The target is TsaE from Desulfobacterales, a protein involved in making the tRNA modification threonylcarbamoyladenosine. The site combines a helical surface with the target's C-terminal tail, and the binder is a 122-residue nanobody. Every structure and binding outcome here is computed, not measured.

Target sequence: MNAGSSNRPGAFEREFLTRSANQTMALGYALGSALKRPLALFLFGDLGSGKTAFVQGLAPGLGVPGTVAVTSPTYTLVNEYPGRLPLFHVDLYRLPSPADPDEIGLLEIFEENGIVAVEWAERLHAGDLPTCRLDLFFTVTGDSTRSIRIIAYGLDLPDLLKDIDV

Starting nanobody: QVQLQESGGGLVQAGGSLRLSCAAAGRTSDIYIVGWFRQAPGKEREFVGTMDTRTDFTYYADSVKGRFIISRDNAKNTVYLQMNSLKPEDTAVYYCAASKRFFTSESKVDYWGQGTQVTVSS

A model of the two together, with the target as the first chain:
Amino acid sequence: MNAGSSNRPGAFEREFLTRSANQTMALGYALGSALKRPLALFLFGDLGSGKTAFVQGLAPGLGVPGTVAVTSPTYTLVNEYPGRLPLFHVDLYRLPSPADPDEIGLLEIFEENGIVAVEWAERLHAGDLPTCRLDLFFTVTGDSTRSIRIIAYGLDLPDLLKDIDV
Amino acid sequence: QVQLQESGGGLVQAGGSLRLSCAAAGRTSDIYIVGWFRQAPGKEREFVGTMDTRTDFTYYADSVKGRFIISRDNAKNTVYLQMNSLKPEDTAVYYCAASKRFFTSESKVDYWGQGTQVTVSS
Repeated sequence: MNAGSSNRPGAFEREFLTRSANQTMALGYALGSALKRPLALFLFGDLGSGKTAFVQGLAPGLGVPGTVAVTSPTYTLVNEYPGRLPLFHVDLYRLPSPADPDEIGLLEIFEENGIVAVEWAERLHAGDLPTCRLDLFFTVTGDSTRSIRIIAYGLDLPDLLKDIDV
Repeated sequence: QVQLQESGGGLVQAGGSLRLSCAAAGRTSDIYIVGWFRQAPGKEREFVGTMDTRTDFTYYADSVKGRFIISRDNAKNTVYLQMNSLKPEDTAVYYCAASKRFFTSESKVDYWGQGTQVTVSS
């Protein structure tokens, strides 16, 4: 008989349907407002699937002033925003697959006391992802509609996802 | 603990503007999210917009985005709804809403105002 937490292996998952970039941004805000501890978020999906809109909501949810422009750091690799928890916005689009997270300094960013949002997380090998994390899968389902599937790995993260209401 | 008082409602012609105010009274400032709902005759109450008073982040329903602007005056604990380019369809009782949690639905609202009537004539 397994004792302890053996009945919660792997992940808790929730799907969110949005009908506009505005709603995808609101989902990001809701999640950012609920995050209380450092965490890495890995964003998967094609160009135009809503990843950056999500991060644009995540930032003010974490306390970044709403007047600060949040844009994908495609060429700079990482942008840092001060907030209630600092936000490290990472974009791996230009890197080869698989990218080595240690060689690009990503491992040090994961050790910071902040939220790390990684766009184009497909560039990373699955074995390099932290064991406690959120994986977000963005799928285009129509002209303005999206599916955002969020998978939580780690204690306390499933409860976080259950309370989000957008 | 927290009381919300709307003001500024009234009669306005289509195309006109009106500004609603929501003054908060009470103690602690752990209520950070303030927003607006409205209820037209014969309809369910619907979300209009919300603001995080810590960051000034705003979010609006699609039906009002670009016409309505939420702002605030921290010195007075007051949030405003500037309604521009008003249409007869905007006729409703407008309610101020507040919460410690982000909301776009009634289920997350902790405190409600009493409502103020806005009537837009053609």

Numbering is sequential along each chain. Initially, the binder's CDR2 lies against target N22, A26, Y29 and P60, while CDR3 touches Y29 and A30 and reaches D163 and D165 in the tail. Each round modifies the reference, meaning the best design so far.

Where F57Y and K108R are made in round 1, the binder's predicted affinity climbs. In CDR2, Y57 keeps phenylalanine's contacts with target Y29 and P60 but loses M25. In CDR3, R108 adds a hydrogen bond to the target's K162 backbone, though it sits near the like-charged R14. Binder R101 also gains a salt bridge to D163. The replacements' separate effects are unknown, and both enter the reference.

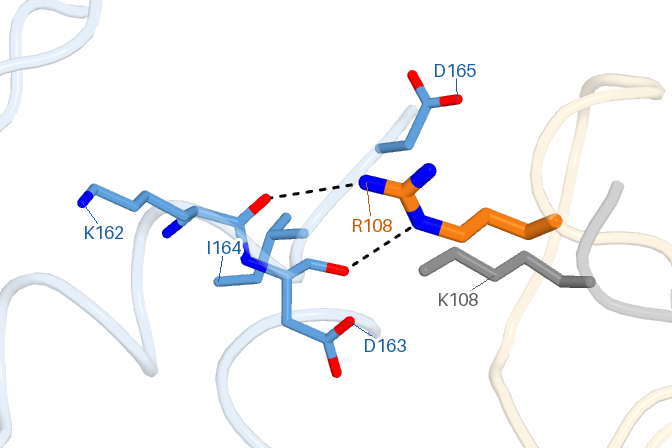
K108R beside target K162, D163 and D165, with the old side chain gray, the new one orange and target residues blue. Here and below, any dashes link polar atoms that lie close in one sampled model; the text follows the consensus of the predictions, so the two can differ.

Following D52Y and Y59I in round 2, the modelled complex is far less stable. In the reference, binder D52 hydrogen-bonds to target Y29, and binder Y59 rests against N22, Q23 and A26. The variant has no reliable placement, so either CDR2 change could be responsible. Neither is kept.

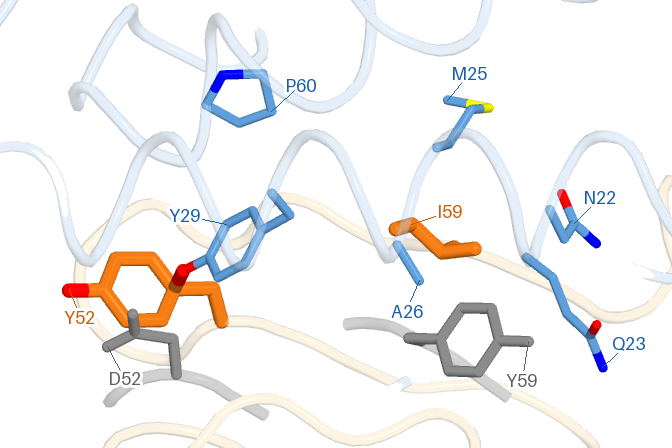
D52Y and Y59I with target N22, Q23, A26 and Y29.

Owing to F102Y and S107L in round 3, the predicted complex weakens sharply. Binder F102 lies on target Y29 and A30, and S107 hydrogen-bonds to D165. The pair adds a hydroxyl to a hydrophobic contact and removes one from a polar contact. Either might hurt, but the binding geometry becomes uncertain, and both are dropped.

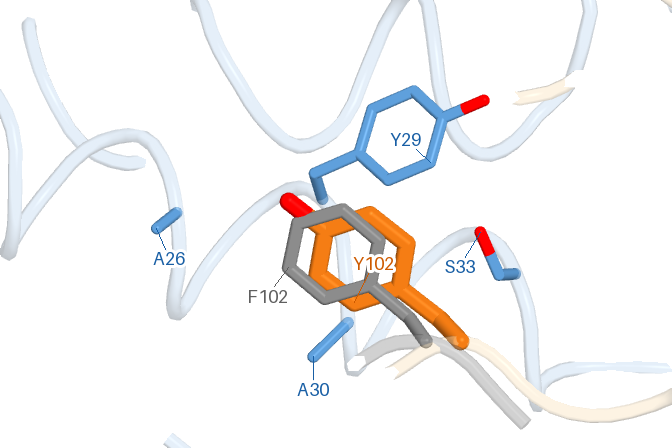
F102Y with target A26, Y29, A30 and S33.

Against the target, round 4's Y57K and Y59A variant is predicted to perform far worse than the reference. It gives up the rings that cover target Y29 and P60 and the N22 to A26 stretch. Lost packing plausibly explains why no convincing complex forms in the model. The reference stands.

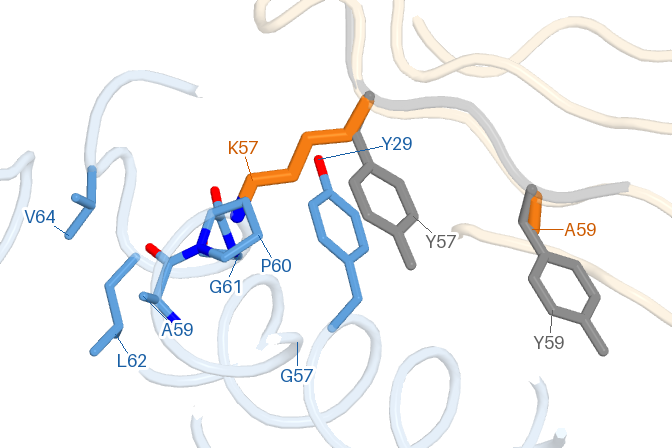
Y57K and Y59A laid onto the earlier design's pose, near target Y29 and P60.

Swapping in R108A in round 5 is expected to make the nanobody a much stronger binder. Alanine gives up arginine's hydrogen bonds to the target's K162 and D163 backbone but still touches D165. Binder R101 now packs against D163, F102 reaches V166, and T104's backbone bonds to D165. Removing bulk and a positive charge near target R14 probably lets CDR3 settle against the tail. A108 is carried forward.

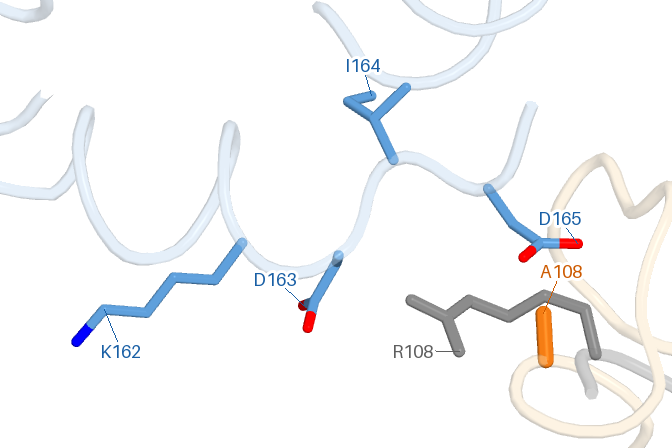
R108A with target K162, D163 and D165.

With Y57W and Y59W in round 6, computed affinity is far lower than the reference's. The binder adopts a different pose: W57 leaves target Y29 for P60, P65, G66 and V70, while W59 moves from N22, Q23 and A26 to M25, Y29 and P60. The two larger rings may not fit the original arrangement together. Both are discarded.

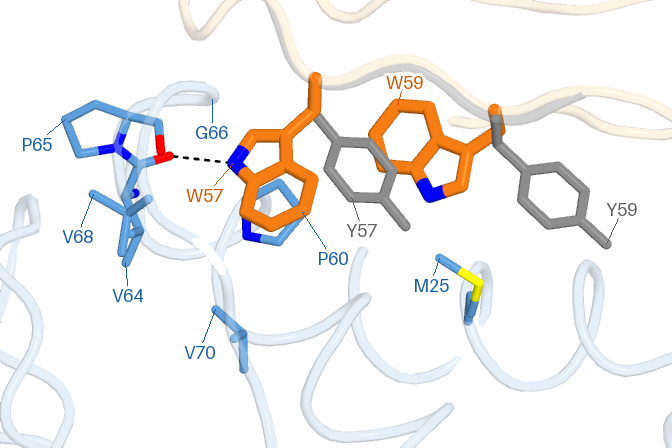
Y57W and Y59W near target M25, P60, P65 and V70, with the old binder laid onto the new pose.

Where I33Y and Y57F are made in round 7, predicted affinity rises. In CDR1, I33 has no lasting target contact, whereas Y33 both packs against target Y29 and hydrogen-bonds to it. The restored F57 touches P60 as well as Y29. Binder Y59 and the Y60 backbone gain hydrogen bonds to N22, while T55 loses its bond to Y29. This round cannot apportion the gain, and both replacements join the reference.

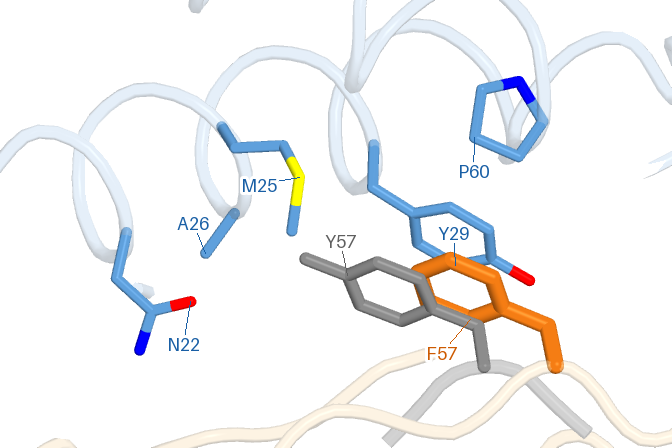
Y57F with target M25, Y29 and P60.

Following F103T in round 8, the modelled complex is more stable. In CDR3, F103 only grazes target D165, while T103 hydrogen-bonds to its backbone. Binder T104 gains a backbone-to-backbone bond there, although S105, S107 and A108 lose their bonds to D165. A small polar residue seems to suit the tail better than a barely used ring. T103 is retained.

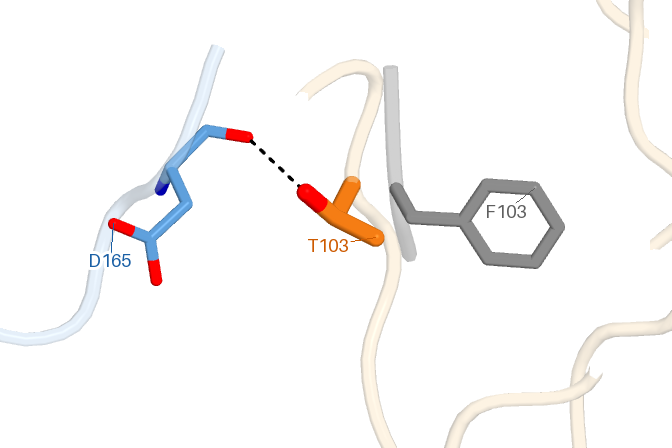
F103T with target D165.

Owing to Y33Q in round 9, the predicted complex weakens greatly. Glutamine keeps neither tyrosine's packing nor its hydrogen bond with target Y29, and binder Y59 loses a bond to N22. Renewed Y29 contacts from binder D52 and T55 evidently do not compensate. This lone replacement suggests that Y33 matters in its own right, and it stays.

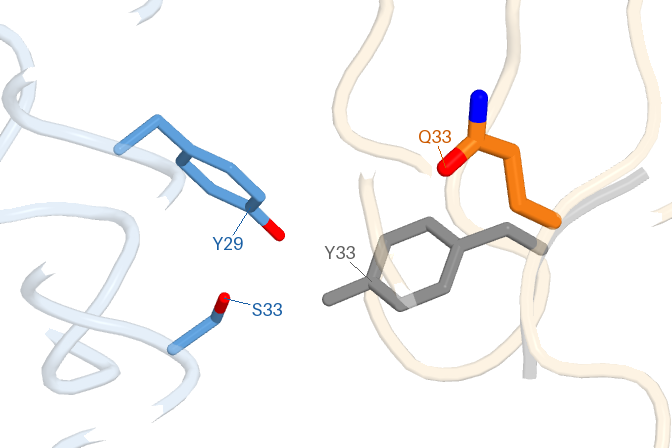
Y33Q with target Y29 and S33.

Round 10's Y33N and Y59W variant is predicted to perform far worse than the reference. N33 makes no lasting target contact, leaving Y29 without its CDR1 partner. W59 lies against target N22, M25 and A26 but lacks tyrosine's hydrogen bonds to N22. Losing Y33 could suffice, so the cost of W59 is unclear. Neither is adopted.

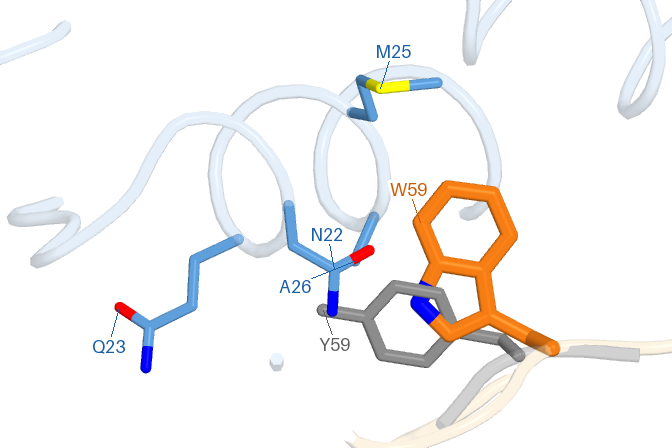
Y59W with target N22, M25 and A26.

Swapping in Y59M and T104S in round 11 is expected to leave a much weaker binder. Methionine lacks the hydroxyl that lets Y59 bond to target N22. T104 binds D165 through its backbone, which serine could also do, so position 59 is the likelier cause. With no trustworthy pose this remains an inference, and the reference is unchanged.

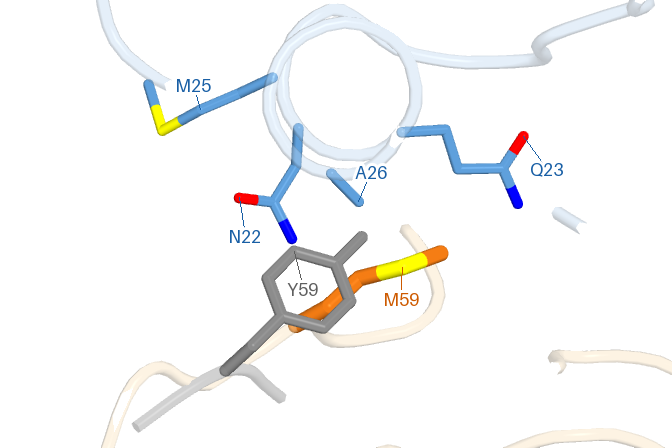
Y59M with target N22, Q23 and A26.

With D52W in round 12, computed affinity is far lower than the reference's. A small carboxylate that hydrogen-bonds to target Y29 becomes a large ring, and the binder finds no dependable position. Crowding, the lost bond or both may be responsible. D52 stays.

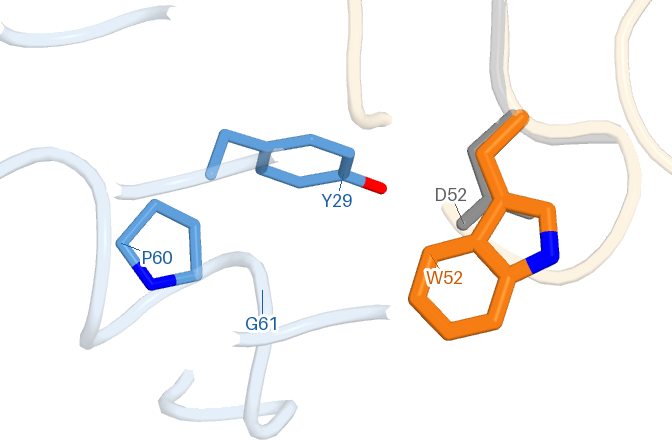
D52W laid onto the earlier design's pose, near target Y29 and P60.

Where Y33Q and D52I are made in round 13, predicted affinity falls steeply. Both residues that hydrogen-bond to target Y29 are replaced, and the model cannot place the binder with confidence. Q33 is already costly alone, so this says little about isoleucine. Both are set aside.

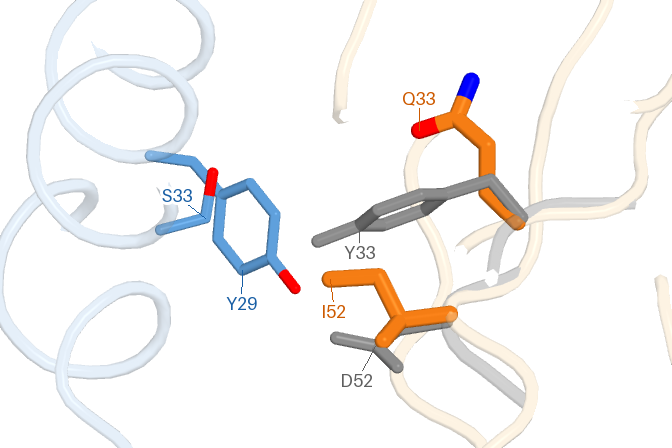
Y33Q and D52I laid onto the earlier design's pose, near target Y29 and S33.

Following Y33T and S105K in round 14, the modelled complex is less stable. T33 loses hold of target Y29, and binder R54 comes near the like-charged K36. K105 lies against D165 and V166, whereas serine only brushes D165. The decline is milder than with other replacements of Y33, but either new residue could account for that. The reference is kept.

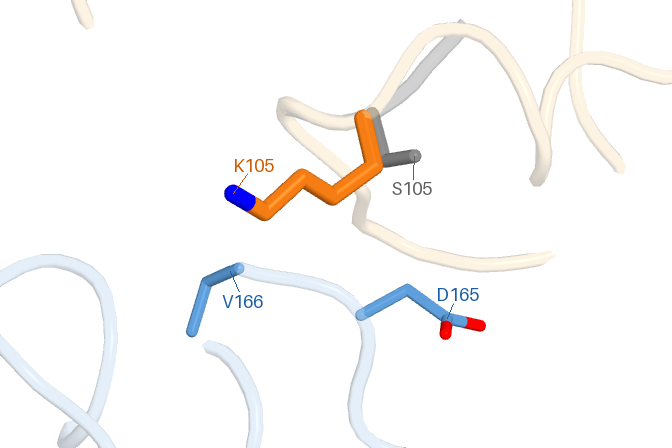
S105K with target D165 and V166.

Owing to F102P in round 15, the predicted complex weakens drastically. Binder F102 spans target A26, Y29, A30 and V166, linking helix and tail. Proline removes that broad hydrophobic surface and constrains the CDR3 backbone, either of which may explain the lack of a credible pose. F102 stays.

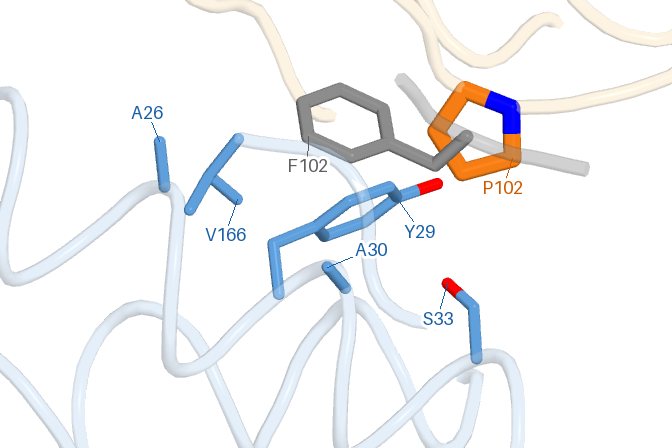
F102P with target A26, Y29, A30 and V166.

The best design is the reference from round 8, which carries I33Y, F103T and K108A relative to the start. It is predicted to bind far better than the starting nanobody, with a confidently modelled interface.

Final nanobody: QVQLQESGGGLVQAGGSLRLSCAAAGRTSDIYYVGWFRQAPGKEREFVGTMDTRTDFTYYADSVKGRFIISRDNAKNTVYLQMNSLKPEDTAVYYCAASKRFTTSESAVDYWGQGTQVTVSS

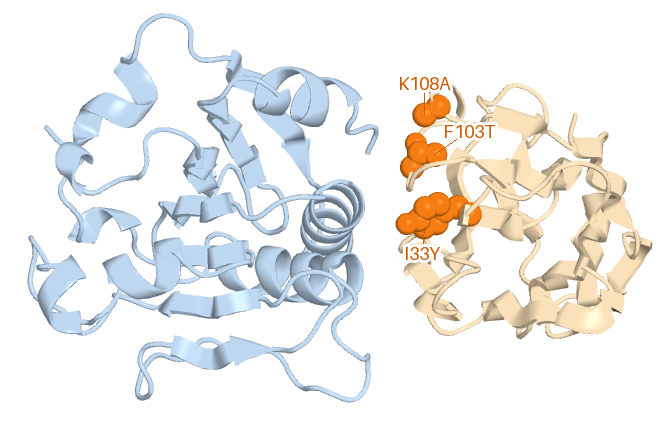
The whole final complex, with the target pale blue, the binder pale orange and side chains that differ from the start as orange spheres.

The predictions favor surrounding target Y29 with a tyrosine at binder position 33, a hydrogen-bonding aspartate at 52, and phenylalanines at 57 and 102, which also cover P60 and A30 respectively. Tyrosine also appears workable at 57. At target N22 they favor binder Y59, which combines packing with hydrogen bonds, supported by framework residues Y60, D62 and K65. The preference at 59 is less certain because it was never changed alone.

Along the target's acidic tail, the predictions favor R101 for a salt bridge to D165, threonine at 103 and the T104 backbone for hydrogen bonds to D165's backbone, and a small alanine at 108. They disfavor arginine at 108, smaller polar residues at 33, tryptophan at 52, proline at 102, and paired tryptophans or loss of both rings at 57 and 59.